Student: The target is peptide chain release factor 2 from Eubacteriales, possibly a single domain of it: MSSNENIKELLKTMLSIKKEMEILENSIKGATKLDDLDYVETDFEDLKDQILILEEELEELSETTEEEFKALKIYQEPISCDTYGLGPWQ

The starting minibinder is: PSALARSVISLRRLRRRHERMLREGGRPFSREELLEITDVIARALDAIIEAGQRDPEANLEEGREAIRNAREILQLFLEIMEAARRRAA

Co-folded model of the target and the binder:
Amino acid sequence: MSSNENIKELLKTMLSIKKEMEILENSIKGATKLDDLDYVETDFEDLKDQILILEEELEELSETTEEEFKALKIYQEPISCDTYGLGPWQ
Amino acid sequence: PSALARSVISLRRLRRRHERMLREGGRPFSREELLEITDVIARALDAIIEAGQRDPEANLEEGREAIRNAREILQLFLEIMEAARRRAA
Repeated sequence: MSSNENIKELLKTMLSIKKEMEILENSIKGATKLDDLDYVETDFEDLKDQILILEEELEELSETTEEEFKALKIYQEPISCDTYGLGPWQ
Repeated sequence: PSALARSVISLRRLRRRHERMLREGGRPFSREELLEITDVIARALDAIIEAGQRDPEANLEEGREAIRNAREILQLFLEIMEAARRRAA
């Protein structure tokens, strides 16, 4: 797989995880009682699995791609703006 | 504090909590503690994204370490929950 394809896959994975994080954060904040948090463990387990995939993708880049990563902008616009409607930090 | 610094602090706290849970048990996670876990992960993701836009060589190493710590934080959370269930059974 080419380094450009690896970078695009990495970005796609990061954006997917950020979206799931926003949903999870809003669910935790919006819970009206502690019993509503019963799903958090399952959601965190799913998140761990996605982070593991991200970690593997980063490992592939780190072995062959430090110079390629530097030469190719991962993204020219800040991806954190995708969370703008929910507030960047809350 | 940087995303890496936050992840190290959170990981250290969870390691101590895990050891305590195994030895003597402990209280459930609070809403605030769950939100802190999500915040550490979100900051780690942002660190990688921002590093790719500015200075990938230097910031990539810190971002990779923060992501690894985020995975370990999630793994520890799950192990703490498992340990709590075993003690309750």

Tutor: All structures and effects on binding here are computational predictions, not measurements.

Student: What happens to affinity when the binder takes Gln53 to Met in helix 2 and Arg85 to Tyr in helix 3?

Tutor: Predicted affinity falls sharply, so the starting design remains the incumbent, the best so far. Gln53 only grazes target Gln76, whereas Arg85 forms a salt bridge with target Glu41. Tyrosine has no positive charge to offer that glutamate, a plausible cost, but the variant cannot be placed reliably and neither substitution is tested alone.

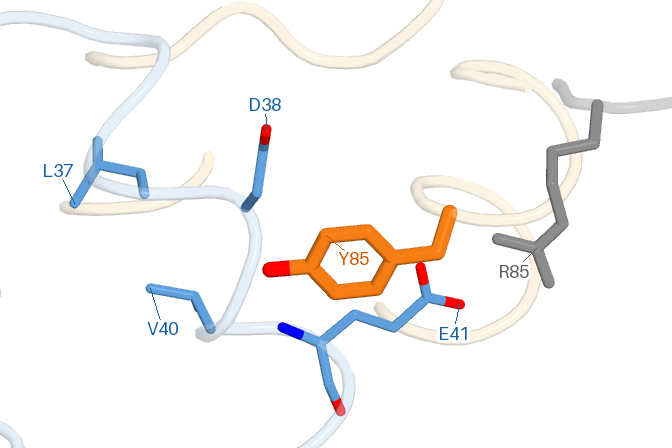
Arg85 to Tyr, overlaid on the earlier pose near target Leu37, Asp38, Val40 and Glu41, with the old side chain gray, the new one orange and target residues blue. In every panel, a dashed line is a polar contact in that particular model; the text counts only contacts that most of the models share.

Student: Would you expect Arg31 to Leu in helix 2, with Arg68 to Gln in helix 3, to help the binder engage?

Tutor: No, the pair is predicted to hinder engagement severely. Arg31 hydrogen-bonds to the backbone of target Ile28, Lys29 and Ala31, where a helix gives way to a loop, and Arg68 rests against target Glu55. No dependable complex emerges, but a leucine side chain cannot donate those hydrogen bonds, which may be part of the loss.

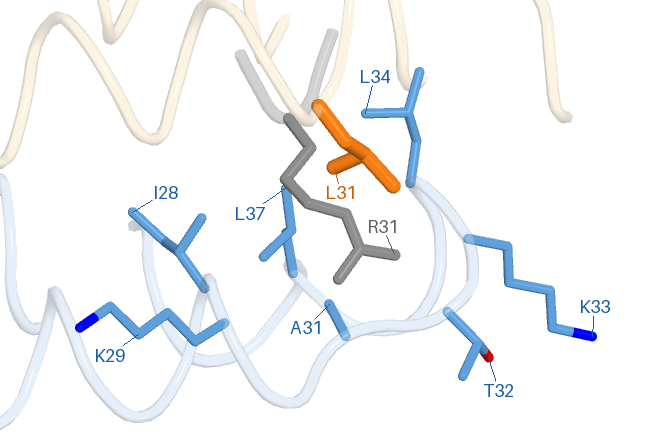
Arg31 to Leu, with target residues including Ile28, Lys29 and Ala31.

Student: How does Thr38 to Ala, in helix 2, look for binding?

Tutor: Very poor; modelled binding deteriorates greatly. Thr38 nestles among target Met21, Leu24, Glu25 and Phe44 and hydrogen-bonds to that glutamate. With alanine, the binder's placement becomes uncertain. This substitution comes alone, and I infer that a methyl group is too small for this largely nonpolar hollow.

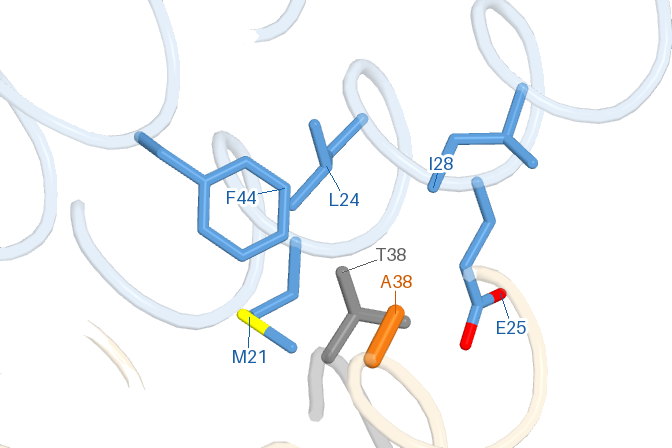
Thr38 to Ala among target Met21, Leu24, Glu25, Ile28 and Phe44.

Student: Suppose someone swaps in Ile41 to Tyr in helix 2, along with Arg68 to Lys. Is that an upgrade?

Tutor: No, a large predicted downgrade. Ile41 lies against target Met21, and Arg68 against target Glu55. Lysine keeps the positive charge, while tyrosine brings a bulky ring and a hydroxyl to a nonpolar contact. Crowding is possible, but with paired substitutions and no trustworthy structure it remains a guess.

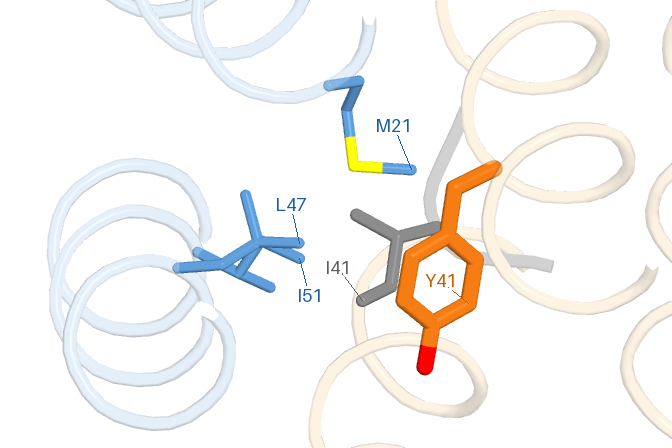
Ile41 to Tyr beside target Met21, Leu47 and Ile51.

Student: Is binding diminished with Thr38 to Asn plus Arg64 to Lys in helix 3?

Tutor: No, predicted binding is enhanced, and both substitutions enter the new incumbent. Asn38 gives up threonine's wider contacts but stays against target Met21 and hydrogen-bonds to its backbone. Lys64 keeps arginine's contact with target Leu58 but not Ser62, and binder Leu34 loses target Phe44. The backbone hydrogen bond may outweigh the lost packing, though neither substitution can claim the gain alone.

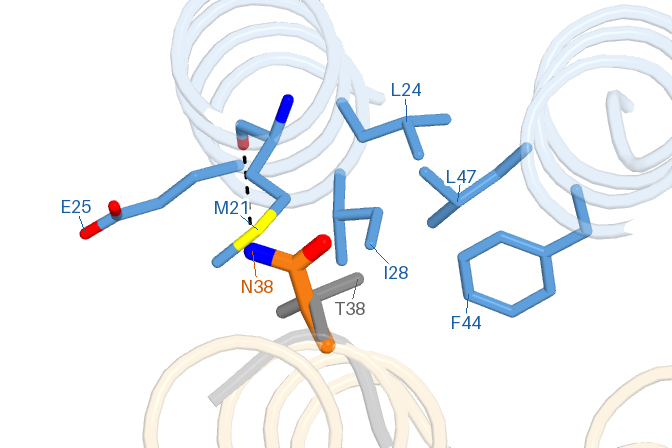
Thr38 to Asn, with target residues including Met21, Leu24, Glu25 and Phe44.

Student: What does Arg54 to Gln, in binder helix 2, do to affinity?

Tutor: Computed affinity holds about steady, and the incumbent stays. Arg54 only brushes target Lys73, and glutamine finds no lasting partner, so the charge seems dispensable. Elsewhere, binder Leu60 gains contact with target Glu66, binder Glu61 comes near that same negative charge, and Asn38 loses its packing against target Met21, with little net effect.

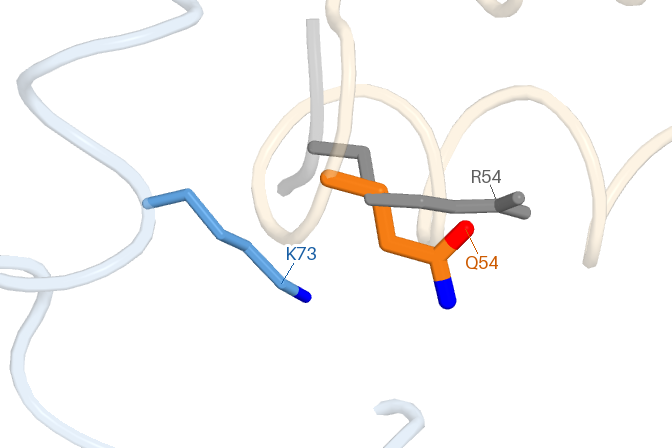
Arg54 to Gln near target Lys73.

Student: Should Ile67 to Trp and Phe77 to Lys, both in helix 3, help engagement?

Tutor: No, they are expected to hinder it badly. Ile67 fits against target Leu54, Glu55 and Leu58, and Phe77 against target Glu41 and Phe44. The variant has no reliable bound arrangement. Tryptophan may be too large, and lysine removes an aromatic surface from the target's phenylalanine; either or both could be responsible.

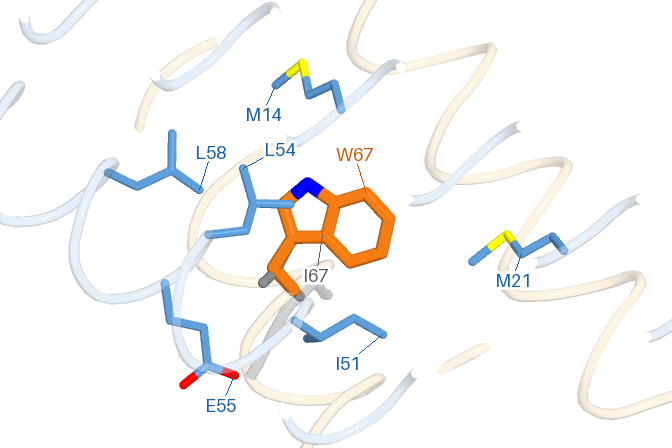
Ile67 to Trp, with target residues including Leu54, Glu55 and Leu58.

Student: How does Ile37 to Trp, in binder helix 2, look?

Tutor: Poor, with a steep drop in predicted binding. Both side chains reach target Phe44, but other contacts suffer: binder Arg31 loses its hydrogen bond to target Ile28, binder Ile48 leaves target Leu58, and binder Arg71 leaves target Ile51, although Lys64 picks up target Ser62. The large ring probably disturbs how the helices seat together.

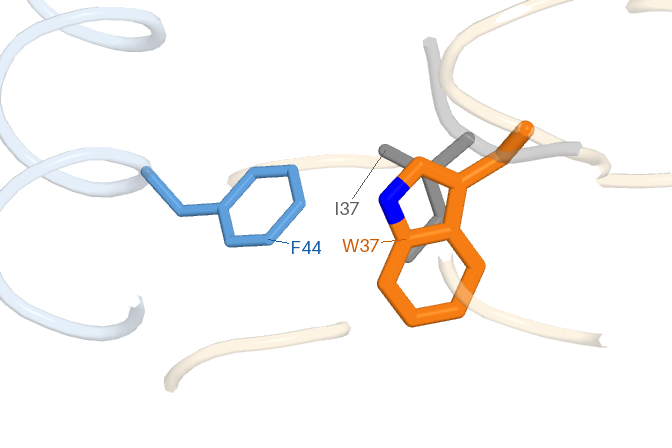
Ile37 to Trp beside target Phe44.

Student: Would Ile37 to Met together with Gln53 to Glu be an upgrade?

Tutor: No, the prediction is a downgrade. Methionine preserves the contact with target Phe44. In the incumbent, Gln53 has a backbone hydrogen bond with target Lys73, whereas Glu53 makes no consistent contact, and binder Ile67 also loses target Glu55. Placing an acid near a lysine evidently does not guarantee a salt bridge, though the cost could come from either substitution.

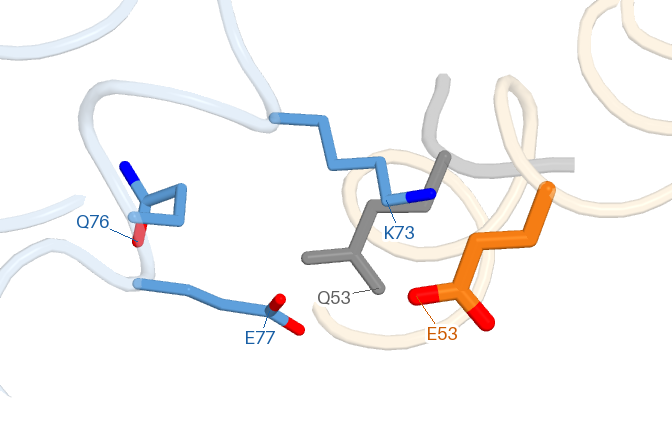
Gln53 to Glu near target Lys73, Gln76 and Glu77.

Student: Is binding diminished when the binder carries Leu34 to Met in helix 2 and Arg71 to Asn in helix 3?

Tutor: Yes, modelled binding is diminished. Met34 keeps target Ile28 and Val40 while trading target Leu37 for Phe44. Asn71 hydrogen-bonds to target Glu55 and the backbone of target Leu52, but arginine's salt bridge to that glutamate is gone. Neutral hydrogen bonds may not replace the charge pair. Binder Arg31 also loses its bond to target Ile28, so the cause is not isolated.

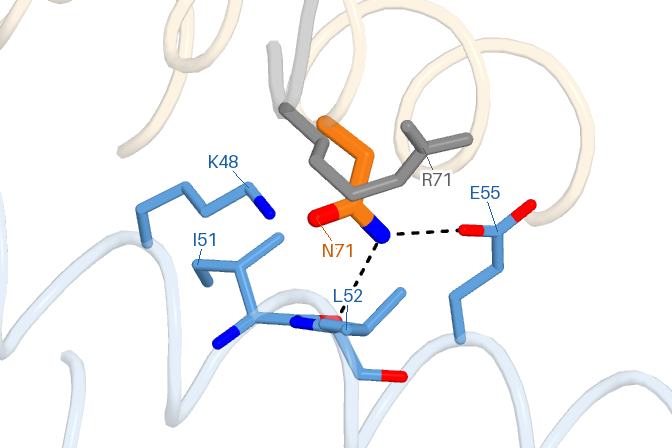
Arg71 to Asn beside target Lys48, Ile51, Leu52 and Glu55.

Student: What happens to affinity when Phe77 to Tyr is introduced?

Tutor: Predicted affinity rises, and Tyr77 joins Asn38 and Lys64 in the incumbent. The ring still lies against target Glu41 and Phe44. Target Ile51 gains binder Ala70 and loses binder Arg71, while binder Ile48 parts from target Leu58. These contacts do not clearly explain the gain; perhaps a ring with a polar tip suits this border between nonpolar and charged surface.

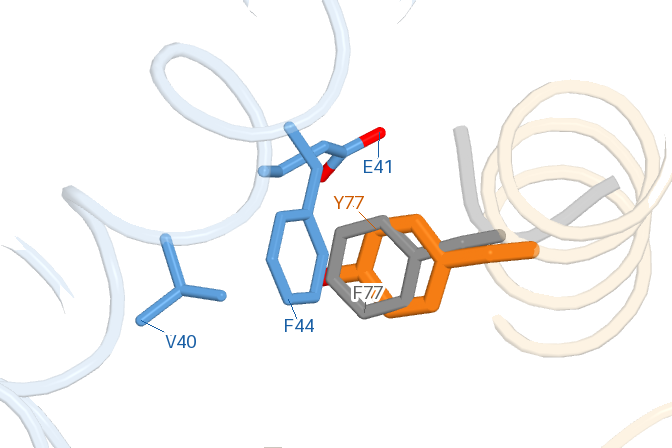
Phe77 to Tyr beside target Val40, Glu41 and Phe44.

Student: Would you expect Pro56 to Ala and Glu62 to Asp, in binder helix 3, to help?

Tutor: No, computed engagement is far worse. Neither original residue holds a steady target contact in the incumbent, and the variant's placement is unresolved, so contacts offer no explanation. An effect on the binder's shape is conceivable: proline can help define the start of a helix, and aspartate favors helices less than glutamate does.

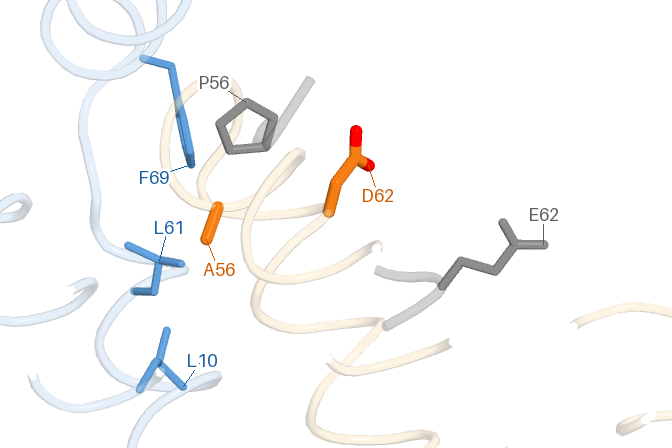
Pro56 to Ala and Glu62 to Asp, overlaid on the earlier pose with target Leu10, Leu61 and Phe69.

Student: How do Arg31 to Ile and Arg85 to Asp look for binding?

Tutor: Very poor; predicted binding deteriorates sharply, leaving no credible docked structure. Isoleucine cannot reproduce the hydrogen bonds from Arg31 to the backbone of target Ile28, Lys29 and Ala31. Aspartate puts a negative charge where Arg85 pairs with target Glu41. Both are plausible costs, in unknown proportions.

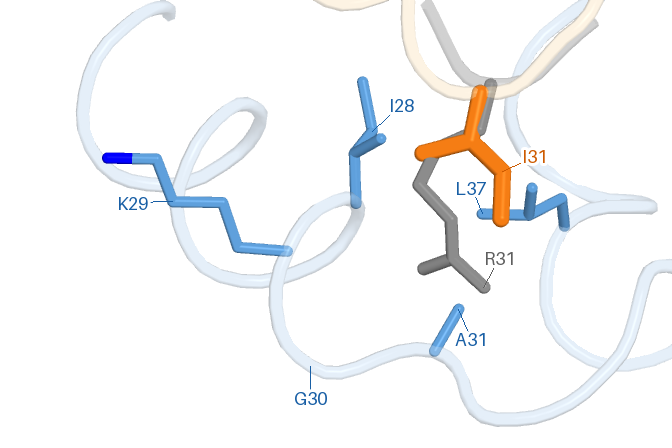
Arg31 to Ile near target Ile28, Lys29, Gly30, Ala31 and Leu37.

Student: Suppose the binder gets Leu34 to Glu, plus Gln75 to Glu in helix 3. An upgrade?

Tutor: No, a modelled downgrade. Leu34 touches target Ile28 and Val40, while Glu34 sits against target Ile28 and Phe44, probably an uncomfortable setting for a charge. Glu75 contacts target Lys48 as glutamine does, without forming a salt bridge. Some packing is gained elsewhere, but Arg31 loses its hydrogen bond to target Ala31, and Lys64 loses the salt bridge it makes to target Glu59 in the incumbent.

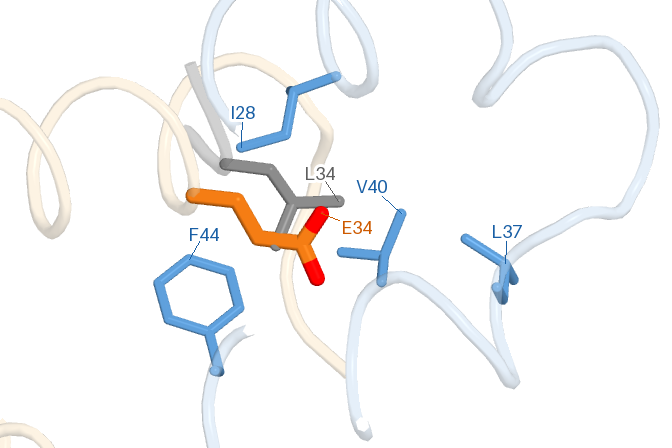
Leu34 to Glu among target Ile28, Leu37, Val40 and Phe44.

Student: Is binding diminished in the design with Asn38 to Leu and Gln75 to Arg?

Tutor: No, it is predicted to be enhanced, and this becomes the incumbent. Leu38 gives up the backbone hydrogen bond but contacts target Met21, Leu24, Glu25 and Phe44. Arg75 only skims target Lys48, which glutamine leans on. Among other shifts, binder Leu45 gains target Met14 and binder Leu34 loses target Val40. Better filling of the hollow is an attractive explanation, though leucine's share is not isolated.

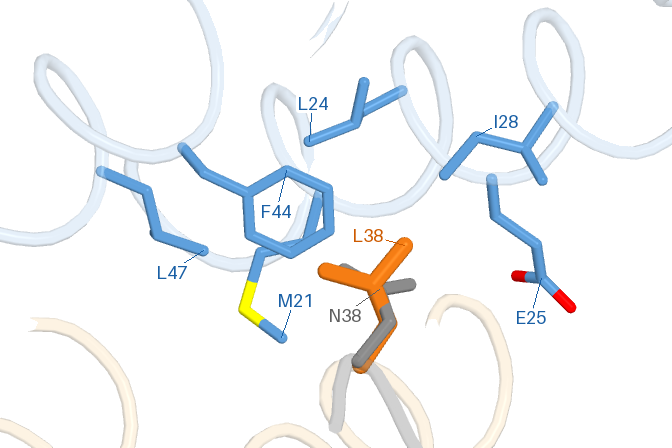
Asn38 to Leu, with target residues including Met21, Leu24, Glu25 and Phe44.

Student: What happens to affinity with Lys64 to Ser?

Tutor: It holds roughly steady in the prediction, so the incumbent keeps lysine. Lys64 touches target Leu58, forms a salt bridge with target Glu59 and hydrogen-bonds to target Ser62, while serine scarcely reaches that leucine. These interactions apparently add little overall, perhaps because water competes for the polar groups.

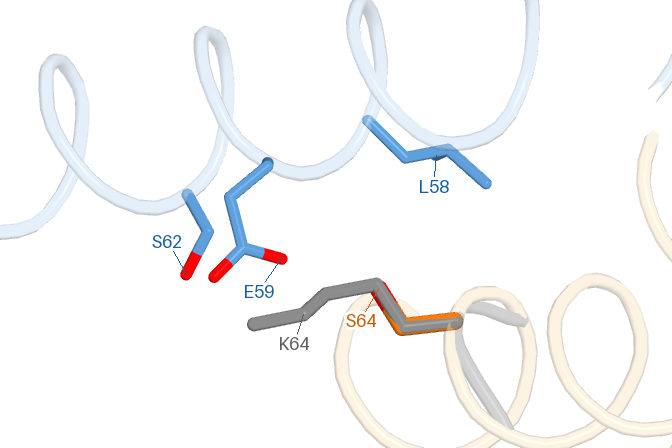
Lys64 to Ser beside target Leu58, Glu59 and Ser62.

Student: Would Lys64 to Leu help the binder engage?

Tutor: No, modelled engagement seems unaffected, and the incumbent stands. Leucine lies against target Leu58 and Glu59 without lysine's polar bonds, while binder Arg68 gains a salt bridge to target Glu55. The position appears to tolerate quite different chemistries.

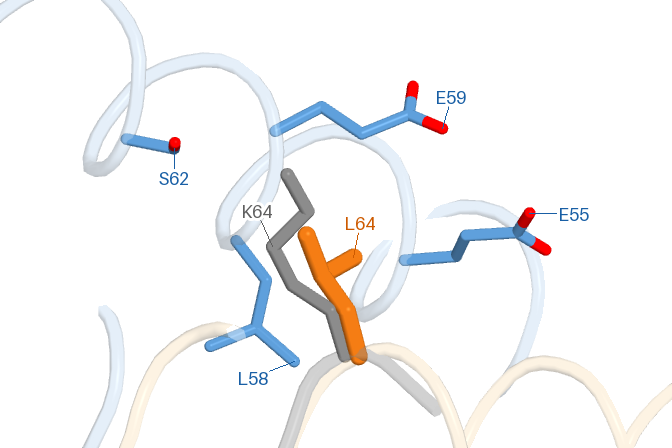
Lys64 to Leu beside target Glu55, Leu58, Glu59 and Ser62.

Student: How does Glu57 to Ser, in binder helix 3, look alongside Lys64 to Asn?

Tutor: Poor; computed binding deteriorates. Ser57 loses glutamate's contact with target Thr65, and Asn64 retains only a glancing touch on target Ser62. The binder shifts: its Leu45 leaves target Met14, its Pro56 leaves target Ile7, and its Leu60 exchanges target Leu61 for Thr65. Since position 64 tolerates serine and leucine, losing lysine alone is an unlikely explanation; Ser57, asparagine itself or the combination may matter.

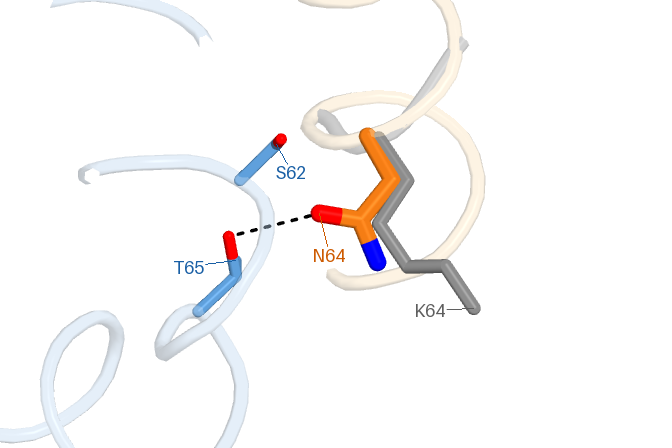
Lys64 to Asn near target Ser62 and Thr65, with the old binder overlaid on the new pose.

Student: Would swapping in Ile37 to Val and Leu38 to Tyr be an upgrade?

Tutor: No, a large predicted downgrade. Val37 still meets target Phe44. Tyr38 keeps target Met21 and Glu25, even hydrogen-bonding to the latter, but loses target Leu24 and Phe44. Binder Leu35 also loses target Glu25, and binder Leu74 loses target Ile51. The ring may fit the hollow badly, though the smaller valine could contribute.

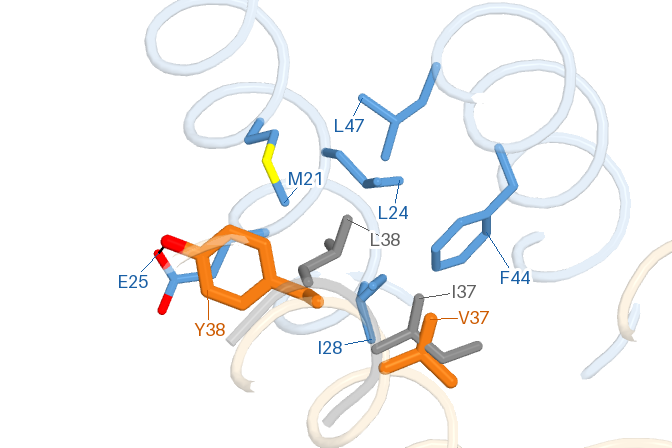
Leu38 to Tyr and Ile37 to Val, with target residues including Met21, Leu24, Glu25 and Phe44.

Student: Which design comes out best overall?

Tutor: The one carrying Thr38 to Leu, Arg64 to Lys, Gln75 to Arg and Phe77 to Tyr. It is predicted to bind far better than the start, with a confidently modelled interface. Its sequence is: PSALARSVISLRRLRRRHERMLREGGRPFSREELLEILDVIARALDAIIEAGQRDPEANLEEGKEAIRNAREILRLYLEIMEAARRRAA

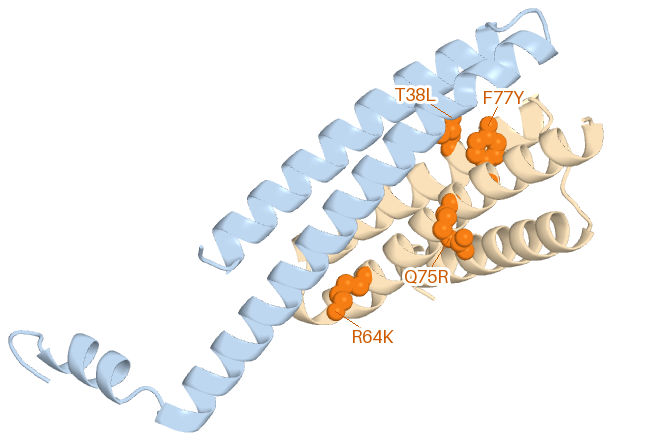
The whole final complex, with the target pale blue, the binder pale orange and side chains that differ from the start as orange spheres.

Student: So what does this target want from a binder?

Tutor: The predictions favor a nonpolar face across helices 2 and 3. Binder Leu34, Ile37, Leu38, Leu74 and Tyr77 gather around target Phe44, while binder Ile41, Leu45 and Ile67 extend the surface to target Met21, Met14 and Leu58. Position 38 does best with a medium-sized side chain, leucine in the best design. Position 37 favors isoleucine over tryptophan, and position 77 favors tyrosine over phenylalanine.

Around that core, the favored designs keep Arg31 for hydrogen bonds to the target backbone, and Arg71 and Arg85 for salt bridges to target Glu55 and Glu41, although that evidence comes from paired substitutions. Binder positions 54 and 64 allow some freedom. The predictions argue against emptying the hollow at 38, forcing large rings into 37, 38, 41 or 67, placing charges at 34 or 77, and assuming that a residue without target contacts is safe to change.